Designing a minibinder against UPF0102 protein C8D92_10115

The target is UPF0102 protein C8D92_10115, from Gammaproteobacteria.

Target sequence: MTQQPREGRRQTGQAAEEAAERYLRRRGLRIVSRNFHCRGGEVDIIGYDEKQLVFVEVRYRGQGSLEGALESVTVRKQQRLIRAASWFLQRHRLWDTPCRFDVLAMTPGRIRRYRAQWIQNAFQVTD

Starting binder sequence: MDEEIEKFILSIAFDFFDERGTSKLKKAFKKKLKKVVKKSGRKYSLLYYIKLAARIVYELIKES

Backbone model:
Amino acid sequence: MTQQPREGRRQTGQAAEEAAERYLRRRGLRIVSRNFHCRGGEVDIIGYDEKQLVFVEVRYRGQGSLEGALESVTVRKQQRLIRAASWFLQRHRLWDTPCRFDVLAMTPGRIRRYRAQWIQNAFQVTD
Amino acid sequence: MDEEIEKFILSIAFDFFDERGTSKLKKAFKKKLKKVVKKSGRKYSLLYYIKLAARIVYELIKES
């Protein structure tokens, strides 16, 4: 069995993002923004889980467990997510909306499909 | 409010001001934030402070 090397254009990264969006949508997330960027911050997916606004960081782990994805969500990464969320809330005047921060860990499946693990409230602070 | 959390909230607010972040605006932000925090006396979540900061910055920019 031979693994194909990645092409120079990182096509797999876009495929993983599309798979993440599909997974979340099937699980009830109404996606309202993708790849939101601001000064000092970024968020991969923003959507509503019922009434709650959810900021999702998608982590792509090549092999192994969920623990690697959680370990990679450092204080610096959390600050970047919080900054992006803050900009989004300010821009849309949503500061009275319940919010949370989730991580979606995307790993290889056992039969070459992605396996997604949706960790809700990965570093959530409740209102 | 924890001093480290306050520094983080200030950095977020100052990012919102961007190049408009004069010392007057930053001082006004700190004053407004301290008044709200002092009034509550309660431990608040980080997300609460972020939402508060966003509202205060919005008000200050609109006023300026």
């Amino acid at each position: 069995m031979t693994q194909q090397p990645r092409e120079g254009r990182r096509q797999t990264g876009q495929a993983a993002e599309e798979a993440a969006e599909r997974y979340l949508r099937r699980r009830g997330l109404r996606i309202v923004s993708r790849n939101f960027h601001c000064r000092g911050g970024e968020v991969d997916i923003i959507g509503y889980d019922e009434k709650q606004l959810v900021f999702v960081e998608v982590r792509y782990r090549g092999q192994g467990s969920l623990e690697g994805a959680l370990e990679s969500v450092t204080v610096r990464k959390q600050q970047r997510l919080i900054r992006a969320a803050s900009w989004f809330l300010q821009r849309h005047r949503l500061w009275d909306t319940p919010c949370r921060f989730d991580v979606l860990a995307m790993t290889p499946g056992r039969i070459r499909r992605y396996r997604a693990q949706w960790i809700q409230n990965a570093f959530q602070v409740t209102d | 409010m924890d001093e480290e959390i306050e520094k983080f909230i200030l950095s977020i607010a100052f990012d919102f001001f961007d190049e408009r972040g004069t010392s007057k605006l930053k001082k006004a932000f700190k004053k407004k934030l301290k008044k709200v925090v002092k009034k509550s006396g309660r431990k608040y979540s980080l997300l609460y402070y972020i939402k508060l900061a966003a509202r205060i910055v919005y008000e200050l920019i609109k006023e300026s």

All structures and binding effects here are computed, not measured.

Problem: Would the I12L + Y48T mutant be a stronger or weaker candidate than the starting binder, our first template?

Solution: Neither; it is predicted to be equivalent, so the template stays. Binder Leu12 keeps isoleucine's packing against target Arg83 and adds target Ser86. Position 48 has no steady contact either way.

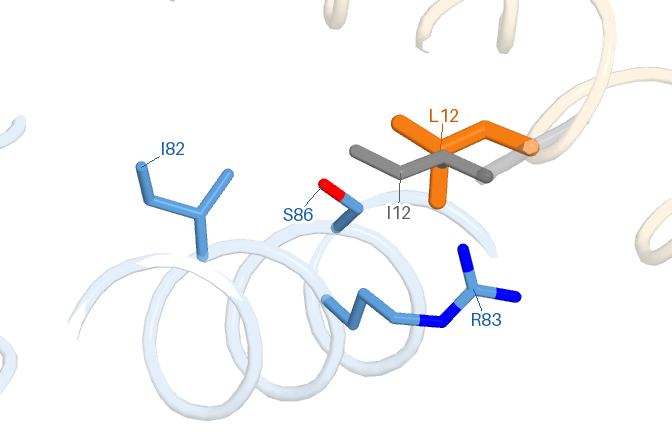
I12L near target Ile82, Arg83 and Ser86, with the old side chain gray, the new one orange and target residues blue. Only one of the repeated predictions is pictured each time, with dashes for its possible hydrogen bonds; the text counts only contacts that most of the models share.

Problem: True or false: L47F + Y48D binds less tightly than the template.

Solution: False; predicted binding is roughly equal, and the template stays. Binder Leu47, in helix 3, rests on target Cys99 and Phe101. The larger phenylalanine also reaches target Phe55, Ala85, Leu89 and Arg100, without net benefit, while Asp48 makes no lasting contact.

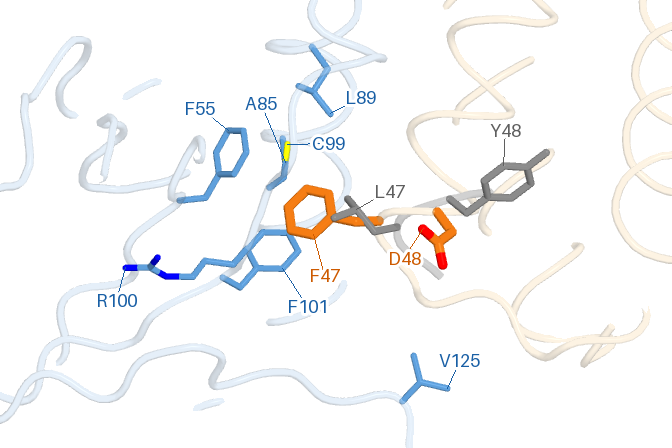
L47F + Y48D with target Phe55, Leu89, Cys99 and Phe101.

Problem: Does L47N + R55K weaken or strengthen binding?

Solution: It weakens predicted binding and is dropped. No reliable binding mode emerges. Binder position 55, beside target Trp95, stays positive, but polar Asn47 plausibly suits the nonpolar Cys99 and Phe101 of the target poorly.

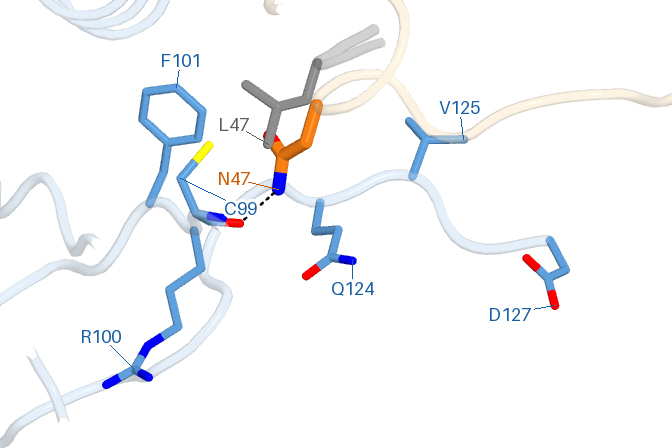
L47N near target Cys99, Phe101 and Val125.

Problem: Tell me if L47R + Y58Q compromises binding.

Solution: Yes, predicted binding suffers, and the mutant, which cannot be placed confidently, is discarded. It puts a charge where binder Leu47 meets a nonpolar patch and removes the Tyr58 ring from target Arg93 and Trp95. Either could matter.

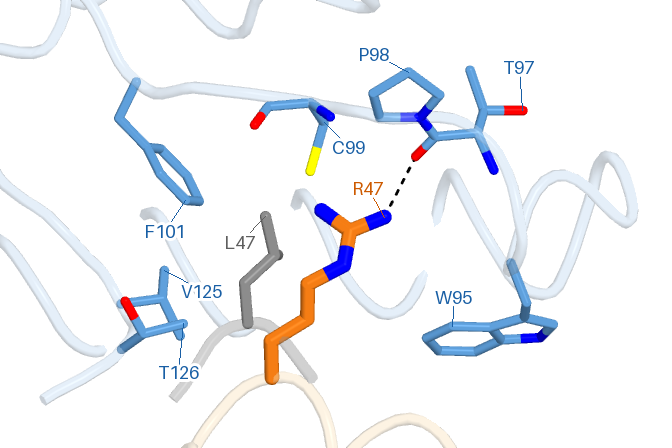
L47R near target Trp95, Cys99 and Phe101.

Problem: Would I5T make a stronger or weaker candidate?

Solution: Stronger, the prediction says, and it becomes the template. Neither isoleucine nor threonine at this helix 1 position steadily touches the target. Binder Lys51 newly packs against target Cys99, but the contacts offer no direct explanation.

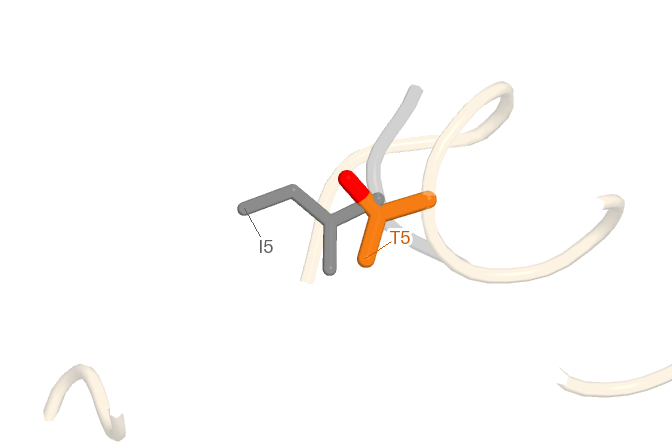
I5T, with no target residue near enough to draw.

Problem: True or false: L46I + I50V + R55K binds less tightly than the template.

Solution: False; it is predicted to bind more tightly, and all three substitutions carry forward. Binder Ile46 keeps target Ile82 but loses Val125, and the smaller Val50 keeps target Ser86 but loses Ile82. Binder Lys55 stays on target Trp95 without arginine's salt bridge to Asp96. These losses leave the gain unexplained.

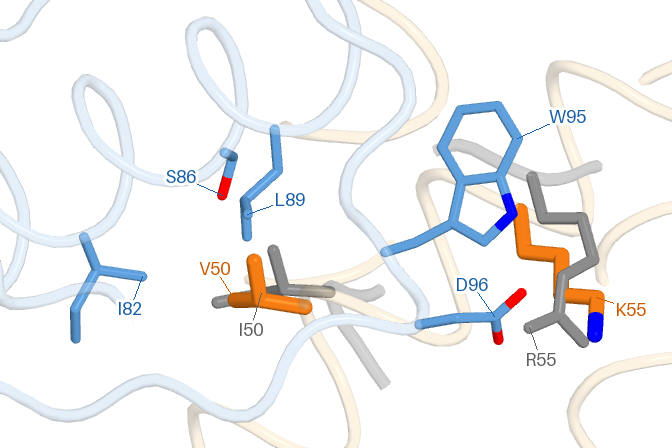
R55K and I50V with target Ile82, Ser86, Trp95 and Asp96.

Problem: Does D2S + Y44Q weaken or strengthen binding?

Solution: Neither; predicted binding is steady, and the template stands. Both loop positions previously lack steady contacts. Binder Ser2 now hydrogen-bonds to target Asp127, and Gln44 grazes target Thr126 and Asp127. Binder Asp18 loses its salt bridge to target Arg39, perhaps offsetting these additions.

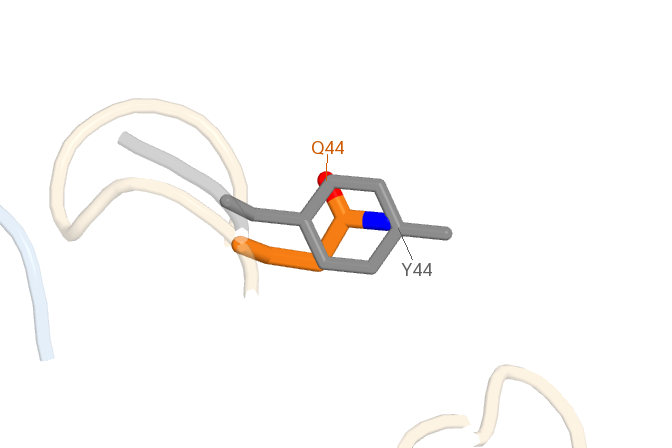
Y44Q, with no target residue within drawing range.

Problem: Tell me if F8Y + K51I + K55L compromises binding.

Solution: Yes, severely in the prediction, so it is dropped. No dependable pose remains. In the template, Phe8 lies against target Gln79, Ile82 and Arg83, both lysines touch target Trp95, and Lys51 hydrogen-bonds to the target's Thr97 backbone. An isoleucine side chain cannot make that bond, which may contribute.

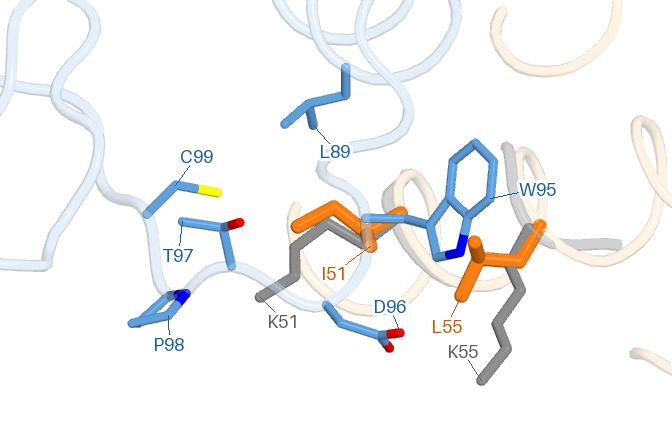
K51I and K55L, laid onto the template's pose, near target Trp95, Thr97 and Cys99.

Problem: Would F16Q + Y58H be a stronger or weaker candidate?

Solution: Much stronger, as predicted, and it is the new template. Binder Gln16 retains phenylalanine's packing on target Trp87 and Gln90 and adds hydrogen bonds to target Ser86. Binder His58, like tyrosine, rests on target Arg93 and Trp95. Polar side chains may suit this partly polar surface, though neither substitution is tested alone.

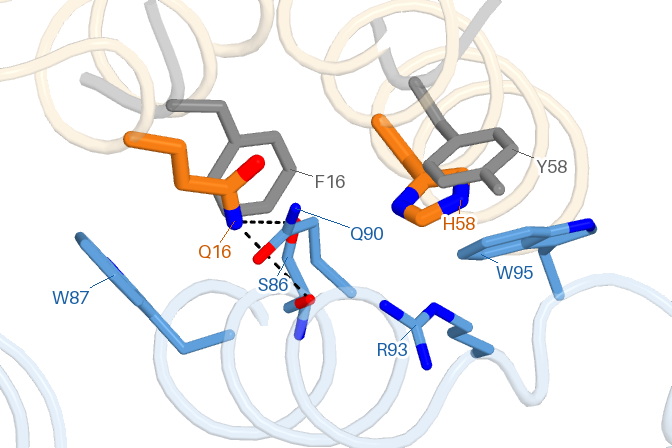
F16Q + Y58H with target Ser86, Trp87, Gln90, Arg93 and Trp95.

Problem: True or false: S11A + L47Q + A54H + K55Q binds less tightly than the template.

Solution: True, far less tightly by prediction; it has no convincing pose and is set aside. Alanine lacks the hydroxyl that binder Ser11 can offer target Arg83, Gln47 is polar, His54 may crowd target Gln90, and Gln55 removes a positive charge beside target Trp95. Their effects cannot be separated.

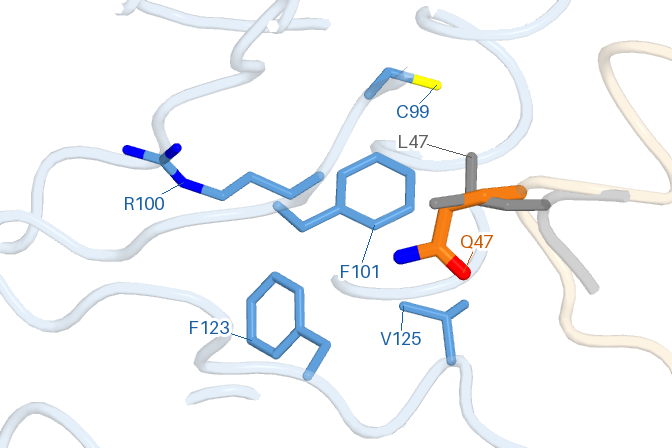
L47Q, laid onto the template's pose, near target Cys99, Phe101 and Val125.

Problem: Does S40V weaken or strengthen binding?

Solution: Neither; computed binding holds, and the template is unchanged. This helix 2 position makes no steady target contact with either side chain. Elsewhere, binder Gln16 loses a hydrogen bond to target Ser86 at no evident cost.

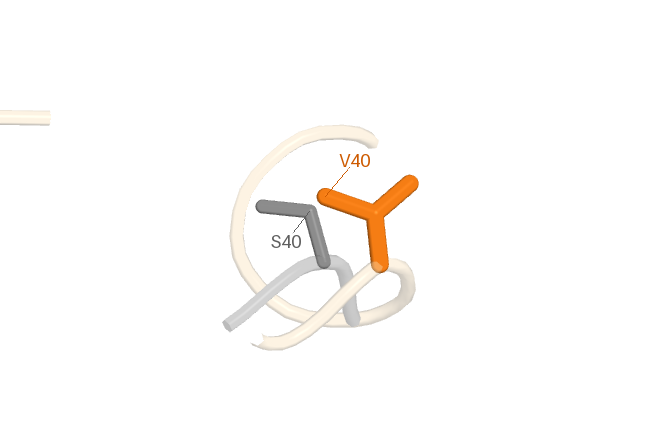
S40V, with no target residue close enough to show.

Problem: Tell me if K43N + K55V compromises binding.

Solution: Yes, predicted binding falls, and the template stays. Binder Val55 still packs on target Trp95, and Asn43, in a loop previously out of contact at that position, just brushes target Thr126. The contacts explain little, though losing two positive charges might matter.

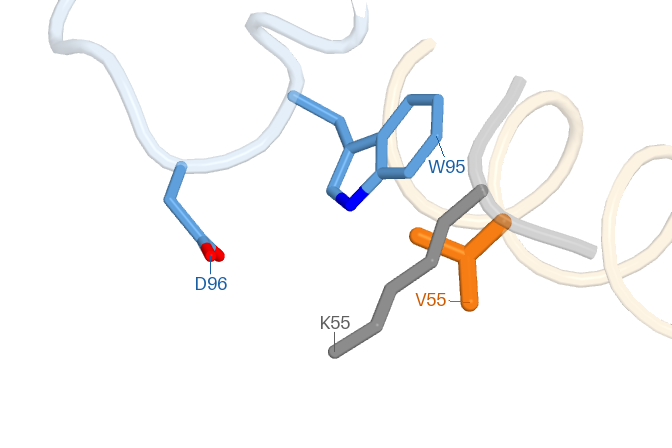
K55V beside target Trp95 and Asp96.

Problem: Would D18E + T22D + I46L + V57T be a stronger or weaker candidate?

Solution: Stronger, by prediction, and it becomes the template. Binder Glu18 preserves the salt bridge to target Arg39, Thr57 stays against target Gln90, and Asp22 has no steady contact. The restored Leu46 keeps target Val125 but leaves Ile82, which binder Val50 picks up. Binder Leu47 gains a backbone hydrogen bond with target Val125, while Gln16 loses its bonds to target Ser86. No single substitution can claim the gain.

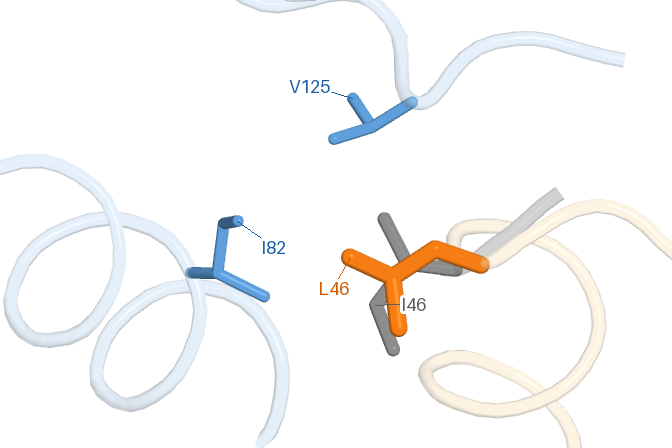
I46L beside target Ile82 and Val125.

Problem: True or false: S45N + L46Q + L47N binds less tightly than the template.

Solution: True; predicted binding drops sharply, and the mutant is rejected. Binder Asn45 gives up serine's packing on target Thr126 and Asp127. Gln46 hydrogen-bonds to target Gln78, and Asn47 to the target's Cys99 backbone, but the backbone bond with target Val125 disappears. New polar bonds apparently cannot replace the leucines' nonpolar fit.

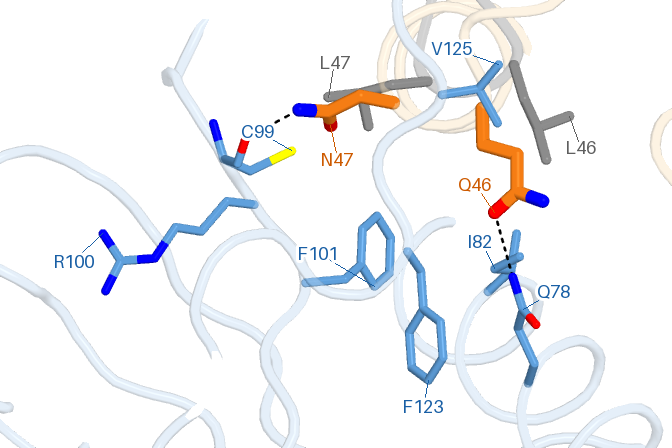
L47N and L46Q with target Gln78, Cys99, Phe101 and Val125.

Problem: Does K55R weaken or strengthen binding?

Solution: Neither; it is predicted to be steady, and lysine stays. Both side chains pack on target Trp95, suggesting that either long, positive residue suits that aromatic ring.

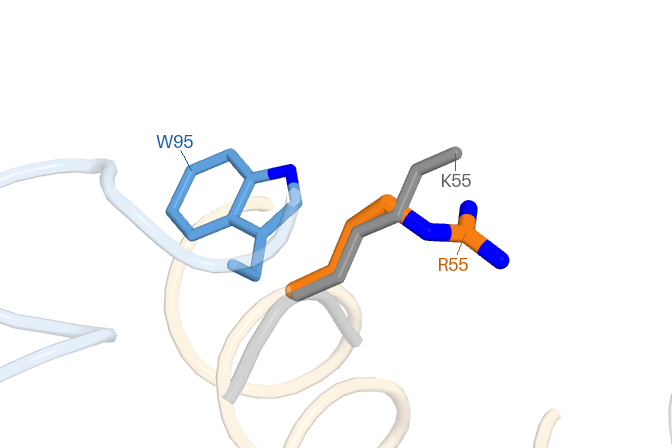
K55R beside target Trp95.

Problem: Tell me if D15M + L47D + K55R compromises binding.

Solution: Yes, heavily in the model, so it is discarded. Binder Met15 touches target Arg83 but cannot form aspartate's salt bridge. Asp47 keeps only target Cys99, losing Val125 and Thr126. Since K55R alone is neutral, the other two substitutions are the likelier causes.

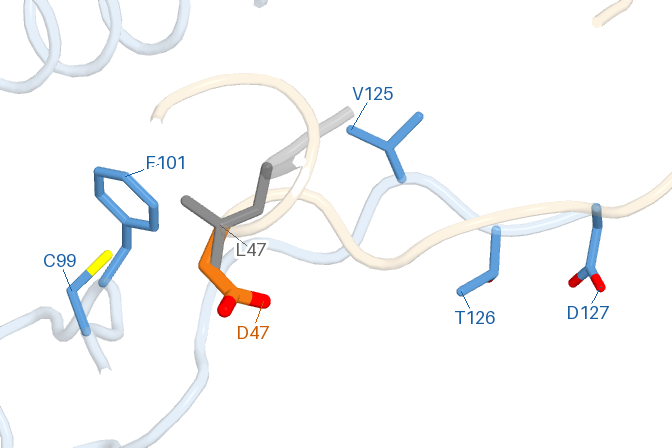
L47D near target Cys99, Phe101, Val125 and Thr126.

Problem: Would L47F make a stronger or weaker candidate?

Solution: Weaker, the prediction says, so leucine stays. The ring reaches target Phe55 and Phe101 but abandons Val125, backbone bond included, and Thr126. Binder Glu18 also loses its bridge to target Arg39. Phenylalanine is tolerated earlier alongside Y48D, perhaps because that template has no such backbone bond to lose.

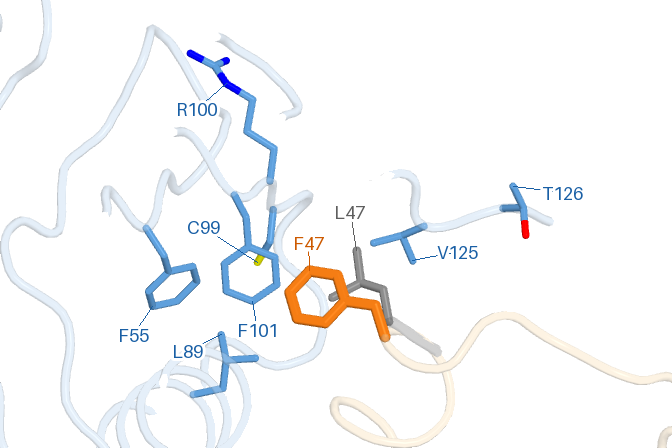
L47F with target Phe55, Cys99, Phe101 and Val125.

Problem: True or false: E19R + K51E + A54V + H58N binds less tightly than the template.

Solution: True, by a wide predicted margin; the pose becomes uncertain, and the template stays. Charges reverse at binder positions 19, against target Trp87, and 51, against target Trp95. Valine adds bulk where binder Ala54 meets target Leu89, Gln90 and Trp95. Asparagine replaces the histidine that hydrogen-bonds to target Gln90 and Arg93. Any could contribute.

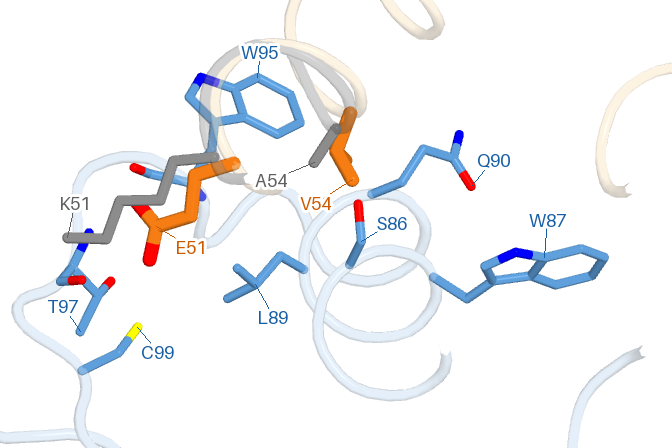
A54V and K51E, laid onto the template's pose, near target Leu89, Gln90, Trp95 and Thr97.

Problem: Does V50F + K55L weaken or strengthen binding?

Solution: It weakens modelled binding and is dropped. Binder Phe50 extends beyond target Ile82 and Ser86 to Ala85, Leu89, Cys99 and Phe101, but the pose shifts. Binder Leu55 leaves target Trp95, and Ser11 loses its bond to target Arg83. The ring may push the binder out of position, though K55L could share responsibility.

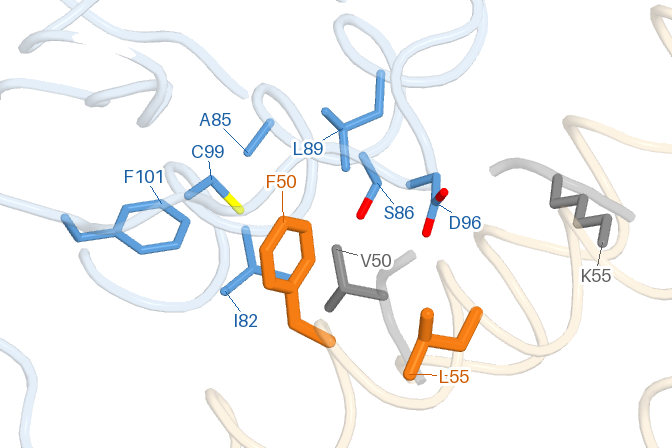
V50F + K55L with target Ile82, Ser86, Leu89 and Phe101.

The best design comes from the D18E + T22D + I46L + V57T mutant and is predicted to bind far better than the start. Overall it carries I5T + F16Q + D18E + T22D + I50V + R55K + V57T + Y58H.

Final binder sequence: MDEETEKFILSIAFDQFEERGDSKLKKAFKKKLKKVVKKSGRKYSLLYYVKLAAKITHELIKES

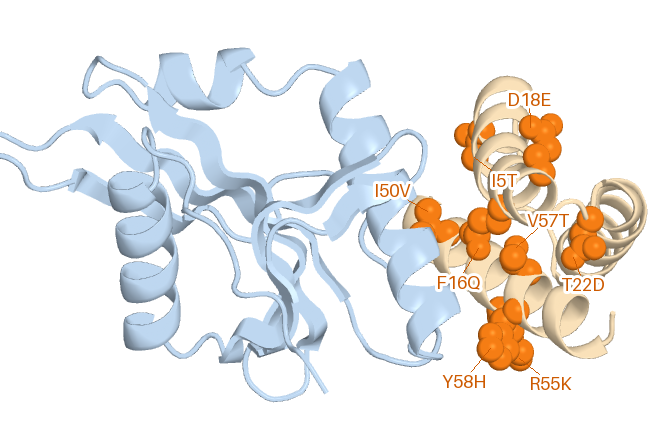
The final complex, target pale blue and binder pale orange, with side chains changed from the start as orange spheres.

For binder helix 1, the predictions favor nonpolar Phe8 and Ile12 against target Ile82 and Arg83 respectively, a hydroxyl at 11 for target Arg83, and acids at 15 and 18 for target Arg83 and Arg39. They favor Gln16 and His58 as a pair, facing target Trp87, Gln90 and Arg93.

In helix 3, they favor leucines at 46 and 47 against target Val125, with 47 also covering Cys99, and compact residues at 50 and 54. Beside target Trp95, they favor lysine at 51 and lysine or arginine at 55.

They argue against polar or charged residues at binder position 47, since every such mutant fares worse, and, less firmly because the substitutions come in groups, against bulk at 50 or 54 and lost positive charge at 51 or 55. Extra contacts alone do not ensure better predicted binding.